User: The target is a TIGR02646 family protein from Corynebacterium variabile.

Target sequence: MRGFSRPSPGPECLKAVPVGTPWGDFGSSCKDQVRSALRMMQTGQGSALCAYCESVLGPRSGTHIEHFVSRSRDPGLTYEWHNLFLSCGHADHCGQYKDSRKASSCDLSDLIRPDSKDPDAYLHFHSSGEVWVREGLSGGERTRAQTTIDVLNLNAPSLKAARRALITQARDMILQDLDFLEGLEDEDRQEVLAEDIDAFQSGPYPTAGRHFFTHLV

Starting minibinder sequence: MKLSKEQKEKLEKAVEKETKELGGNPPTDEEFKKNKELLAKLMKRNYGLFKKKFKELGLKPPSKEELKEQAEEIADIFLKVKRKKAEQ

Reply: All structures here are models, and the effects on binding are estimated from them without experimental testing.

User: Would you expect E21N, K41E and Y47F together to destabilise the binder–target complex?

Reply: Yes, the complex is predicted to be less stable. In the binder's first helix, N21 gives up a salt bridge to target R134 and gains a backbone hydrogen bond with E135. In the second helix, E41 still touches target L178 but loses the bridge to D179. Position 47 makes no steady contact either way. The lost charge pairs may matter, but the pose also shifts, and no single mutation can be blamed.

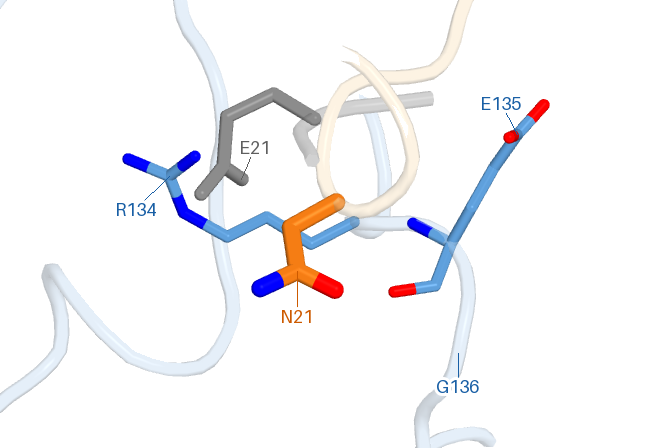
E21N near target R134 and E135, with the old binder laid onto the new pose; old side chains are gray, new ones orange and target residues blue. These views use one predicted model apiece and draw its polar contacts as dashes; the text follows the consensus of the predictions, so the two can differ.

User: Is the L22K, K41S, Y47I variant a weaker or stronger partner for the target?

Reply: Much weaker, the predictions suggest, and it has no reliable pose. Binder L22 normally rests against target E135, while K41 reaches L178 and D179. Serine is short and uncharged, so it cannot replace that salt bridge, though its share of the loss is unknown.

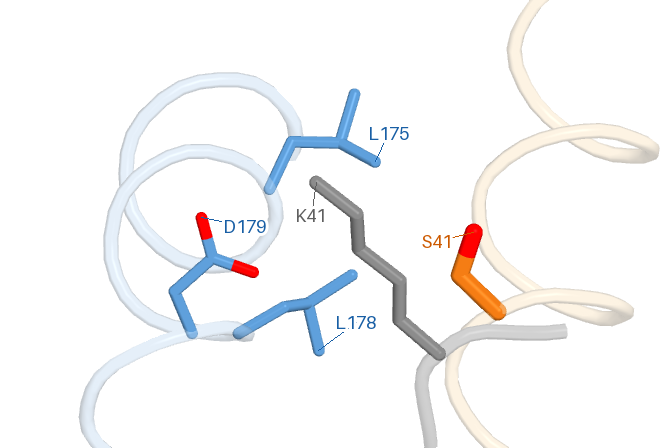
K41S beside target L175, L178 and D179.

User: What happens to binding if we go with K64L?

Reply: Predicted binding gets much weaker, and the model cannot place the binder confidently. K64, in the binder's fourth helix, has no steady target contact in the starting design, so the contacts do not explain this result.

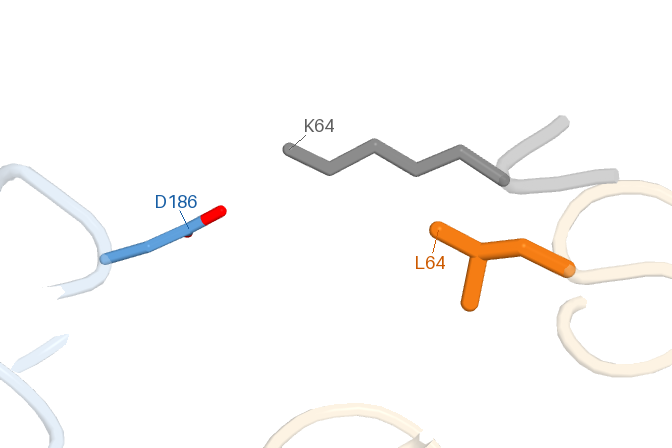
K64L near target D186.

User: How would you describe the impact of L79W on binding?

Reply: Negative, according to the predictions. L79, in the binder's fourth helix, only grazes target L216. Tryptophan may be too bulky there, but the variant's pose is too uncertain to tell.

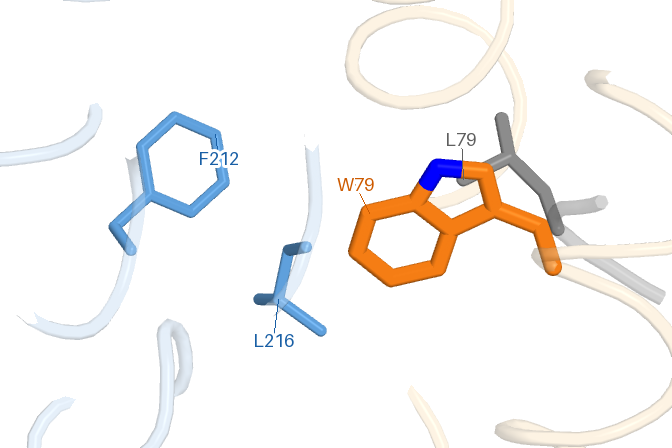
L79W near target F212 and L216.

User: I'm deciding whether to order the L39F, F50Y, K82R variant. Does it bind better or worse than the running best?

Reply: Worse; predicted binding drops. All three original residues meet the target's C-terminal end: binder L39 touches L216, F50 touches V217, and K82 hydrogen-bonds to the backbone of H215 and L216. Each replacement is larger, so crowding is plausible, but no dependable pose shows it.

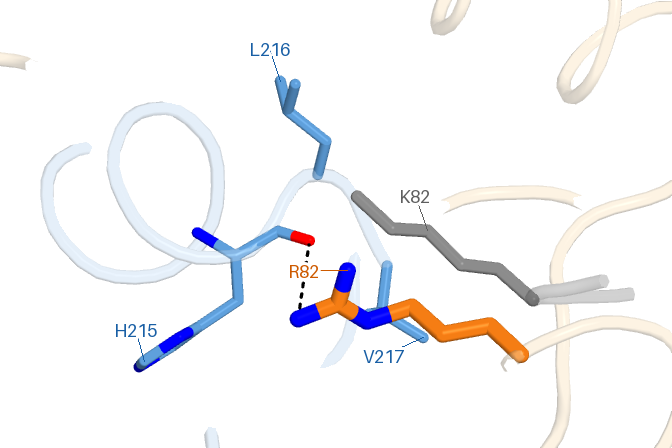
K82R beside target H215, L216 and V217.

User: Would you expect K34R, F50W and K82V to destabilise the complex?

Reply: Yes, it is predicted to be far less stable, with no clear binding pose. K34, in the binder's second helix, lies against target R171 and pairs with D172. Arginine keeps that charge, but tryptophan adds bulk near target V217, and valine cannot make the side-chain hydrogen bonds of binder K82. Their effects cannot be separated.

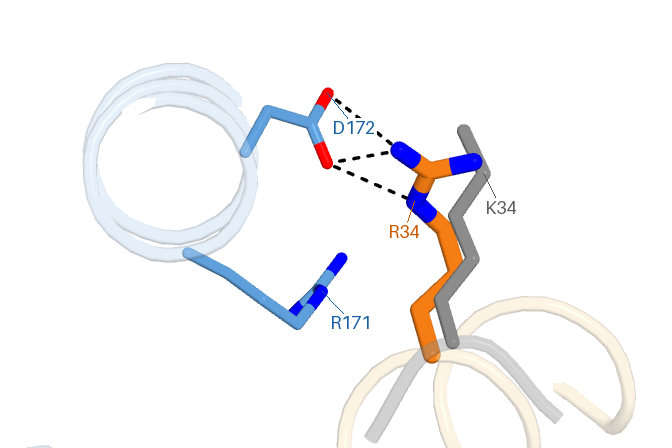
K34R beside target R171 and D172.

User: Is the N25P variant a weaker or stronger partner?

Reply: Stronger, the models suggest, and it becomes the running best. N25, in the loop after the binder's first helix, makes a backbone hydrogen bond to target E130. Proline instead makes one to H126 and nestles against H126, S128, E130 and W132. Its ring probably suits these aromatic neighbours and may also stiffen the loop.

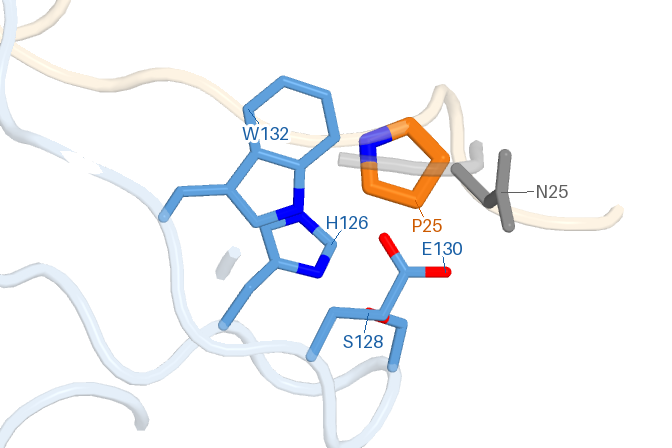
N25P among target H126, S128, E130 and W132.

User: What happens to binding if we go with P25D, L38Q and L39I?

Reply: Predicted binding falls sharply, and no convincing pose remains. The variant removes the new proline, reshapes the binder side chain touching target L216, and puts polar glutamine where binder L38 meets target I174, L175 and F212. That hydrophobic patch probably suits leucine better, though this trial does not isolate it.

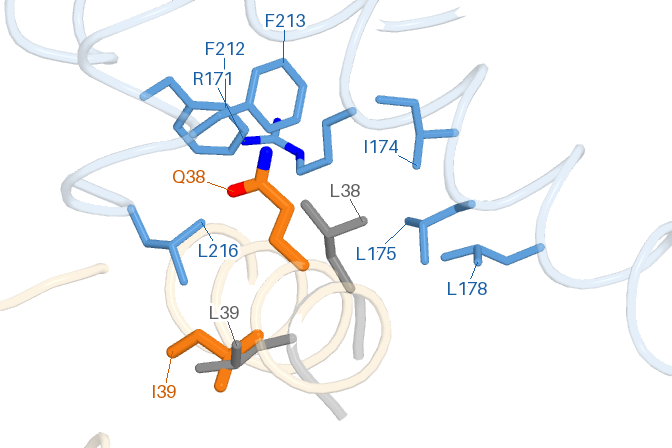
L38Q and L39I near target I174, L175, F212 and L216, with the variant laid onto the earlier design's pose.

User: How would you describe the impact of N46F?

Reply: Positive in the predictions, so it joins N25P in the running best. N46, in the loop after the binder's second helix, only brushes target Q190 and L193. Phenylalanine lies against L178, R189, Q190 and L193, and binder L42 now reaches L193 too. The ring seems to cover nonpolar surface that the small, polar asparagine leaves unused.

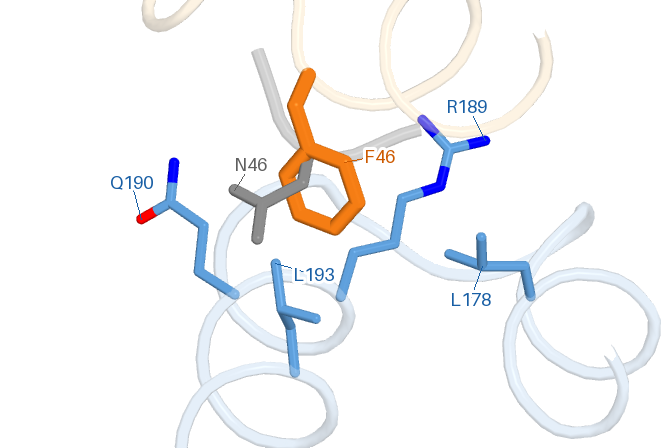
N46F among target L178, R189, Q190 and L193.

User: I'm considering ordering the F78M variant. Does it bind better or worse than the running best?

Reply: Neither; predicted binding is about the same, so F78 stays. This residue in the binder's fourth helix touches target V217 in the starting design but has no steady contact in the running best. Methionine makes none either, which may explain the tolerance.

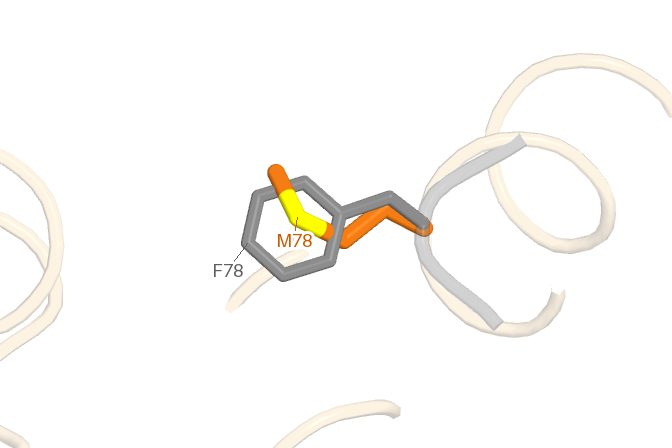
F78M, with no target residue close enough to draw.

User: Would you expect K34L, R45K and E87N to destabilise the complex?

Reply: Yes, the predicted loss of stability is large. Binder L34 rests on target R171 but cannot pair with D172. At the end of the binder's second helix, K45 keeps arginine's salt bridge to target E182 and its contacts with L178, but trades packing against R189 for a backbone hydrogen bond. Position 87 has no steady contact before or after. This trial alone cannot apportion the loss.

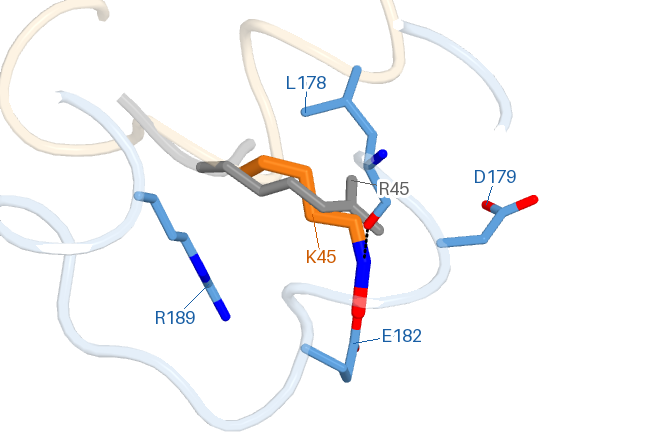
R45K near target L178, E182 and R189.

User: Is the G24E, P25Y, K41W variant a weaker or stronger partner?

Reply: Far weaker, by prediction. Binder E24 and Y25 both make backbone hydrogen bonds to target H126. W41 spreads across target L178, L181, E182 and R189 but forfeits the bridge to D179. Meanwhile, binder L38 loses target I174 and L175, and L42 loses L178. The new contacts may come at the expense of the second helix's hydrophobic fit.

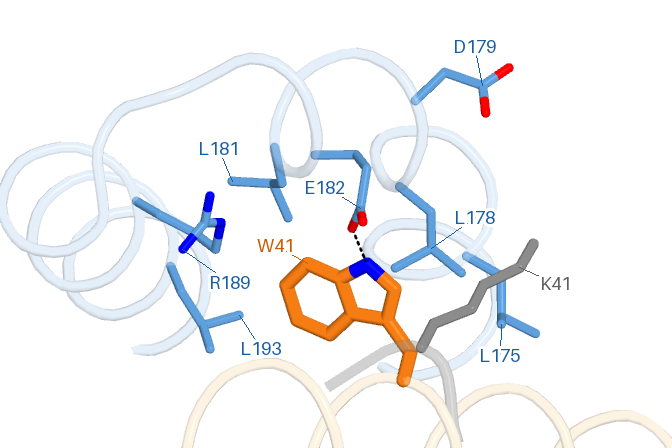
K41W near target L178, D179, L181, E182 and R189.

User: What happens to binding if we go with R45K alone?

Reply: It is predicted to get much weaker. Lysine again keeps the links to target E182 and L178 while swapping packing on R189 for a backbone hydrogen bond. Binder L38 and F50 also lose touch with target L216 and V217. Charge alone seems insufficient, and arginine's longer reach and flat end may help seat the helix.

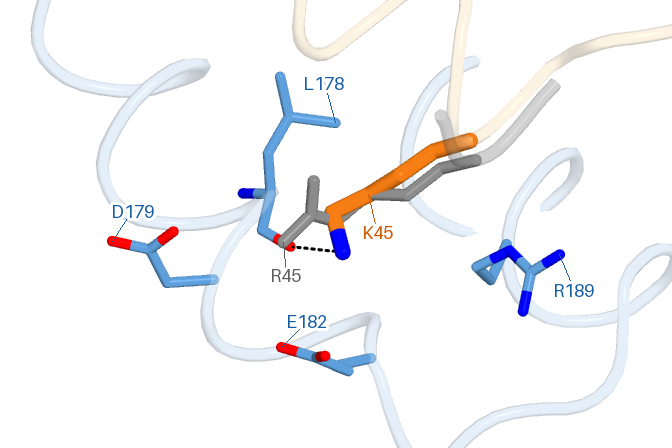
R45K alone, beside target L178, E182 and R189.

User: How would you describe the impact of K34L by itself?

Reply: Strongly negative, according to the models. The salt bridge to target D172 gives way to packing against R171, and binder L42 loses target L193. In this sequence context, the new contact apparently does not repay those losses.

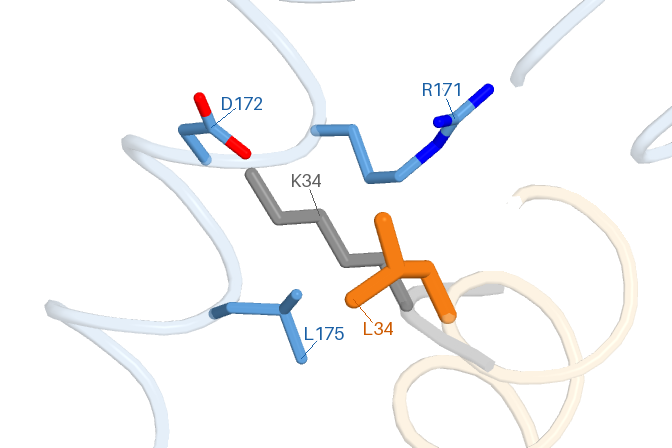
K34L beside target R171, D172 and L175.

User: I'm thinking of ordering K41R, F46W and K64R together. Does that bind better or worse than the running best?

Reply: Far worse; predicted binding drops steeply. Binder R41 keeps its contacts with target L178 and D179. W46 reaches target I197 but leaves L178 and R189. Binder K64 pairs with target D186 in the running best, and arginine retains this while coming close to positively charged R189. The displaced ring and charge repulsion are both possible causes.

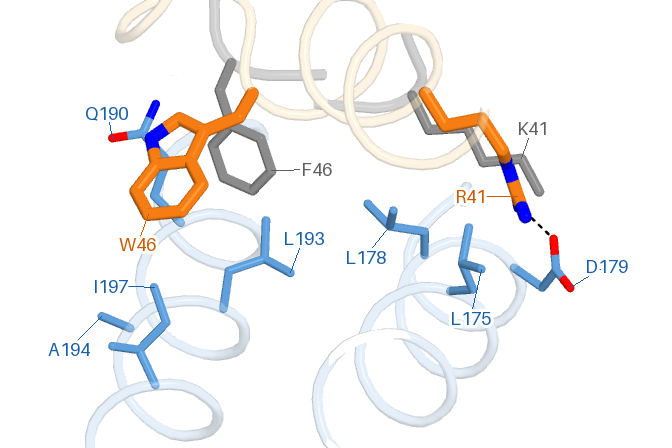
F46W and K41R near target L178, D179, Q190, L193 and I197.

User: Would you expect P27I, K34L and I77V to destabilise the complex?

Reply: No, the complex is predicted to be more stable, and all three enter the running best. In the binder's first loop, P27 has no steady contact, whereas isoleucine reaches target V217. L34 again exchanges target D172 for R171, and position 77 has no steady contact with either side chain. Since K34L alone fares badly, its effect appears to depend on its companions. The hydrophobic contact at I27 is a plausible contributor, but no trial isolates it.

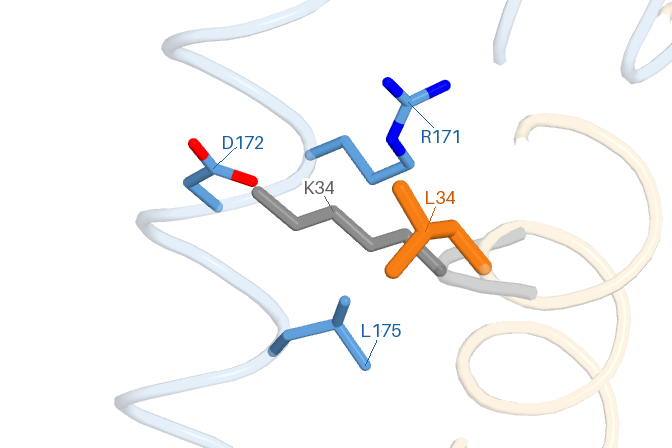
K34L, in the combined variant, near target R171, D172 and L175.

User: Is the A86G variant a weaker or stronger partner?

Reply: Apparently neither; predicted binding is roughly unchanged, and A86 stays. It sits in the binder's tail, where neither alanine nor glycine steadily touches the target.

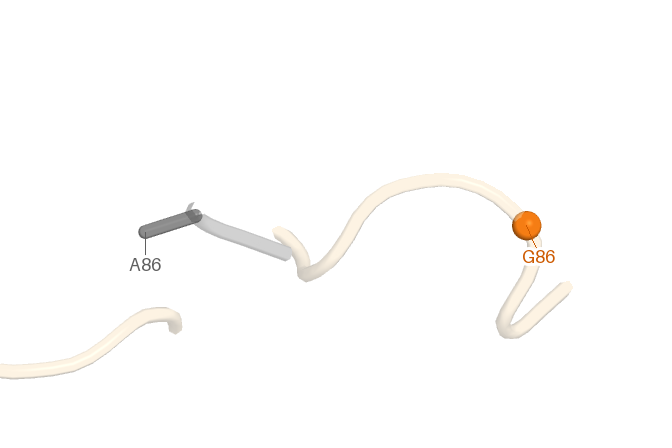
A86G, with the old binder laid onto the new pose and no target residue close enough to draw.

User: Which design is best overall?

Reply: The one carrying N25P, P27I, K34L, N46F and I77V. It has a confidently modelled interface and is predicted to bind far better than the starting design.

Final sequence: MKLSKEQKEKLEKAVEKETKELGGPPITDEEFKLNKELLAKLMKRFYGLFKKKFKELGLKPPSKEELKEQAEEIADVFLKVKRKKAEQ

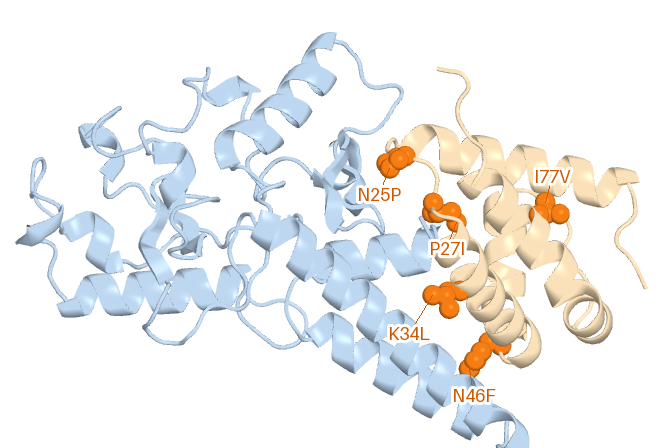
The final complex, with the target pale blue, the binder pale orange and side chains that differ from the start as orange spheres.

User: What does this target want from a binder?

Reply: The predictions favor a hydrophobic core of contacts along the binder's second helix and the following loop. L38 meets target I174, L175 and F212, L42 meets L178 and L193, and phenylalanine at 46 covers the surface around L178, R189 and L193. Binder L39, L79 and I27 supply aliphatic side chains against target L216 and V217, while proline at 25 suits target H126 and W132.

Around that core, the favored design places positive charges opposite the target's acids: K41 with D179, R45 with E182 and K64 with D186. Binder N35 and K82 add hydrogen bonds to the backbone at the target's C-terminal end.

The predictions argue against lysine at 45, leucine at 64, tryptophan at 79, and leucine at 34 without its accompanying mutations. Polar glutamine at 38 and tryptophan at 41, 46 or 50 also look risky, though they appear only in combinations. Overall, the models favor filling unused nonpolar surface with side chains that fit, while preserving the neighbouring contacts.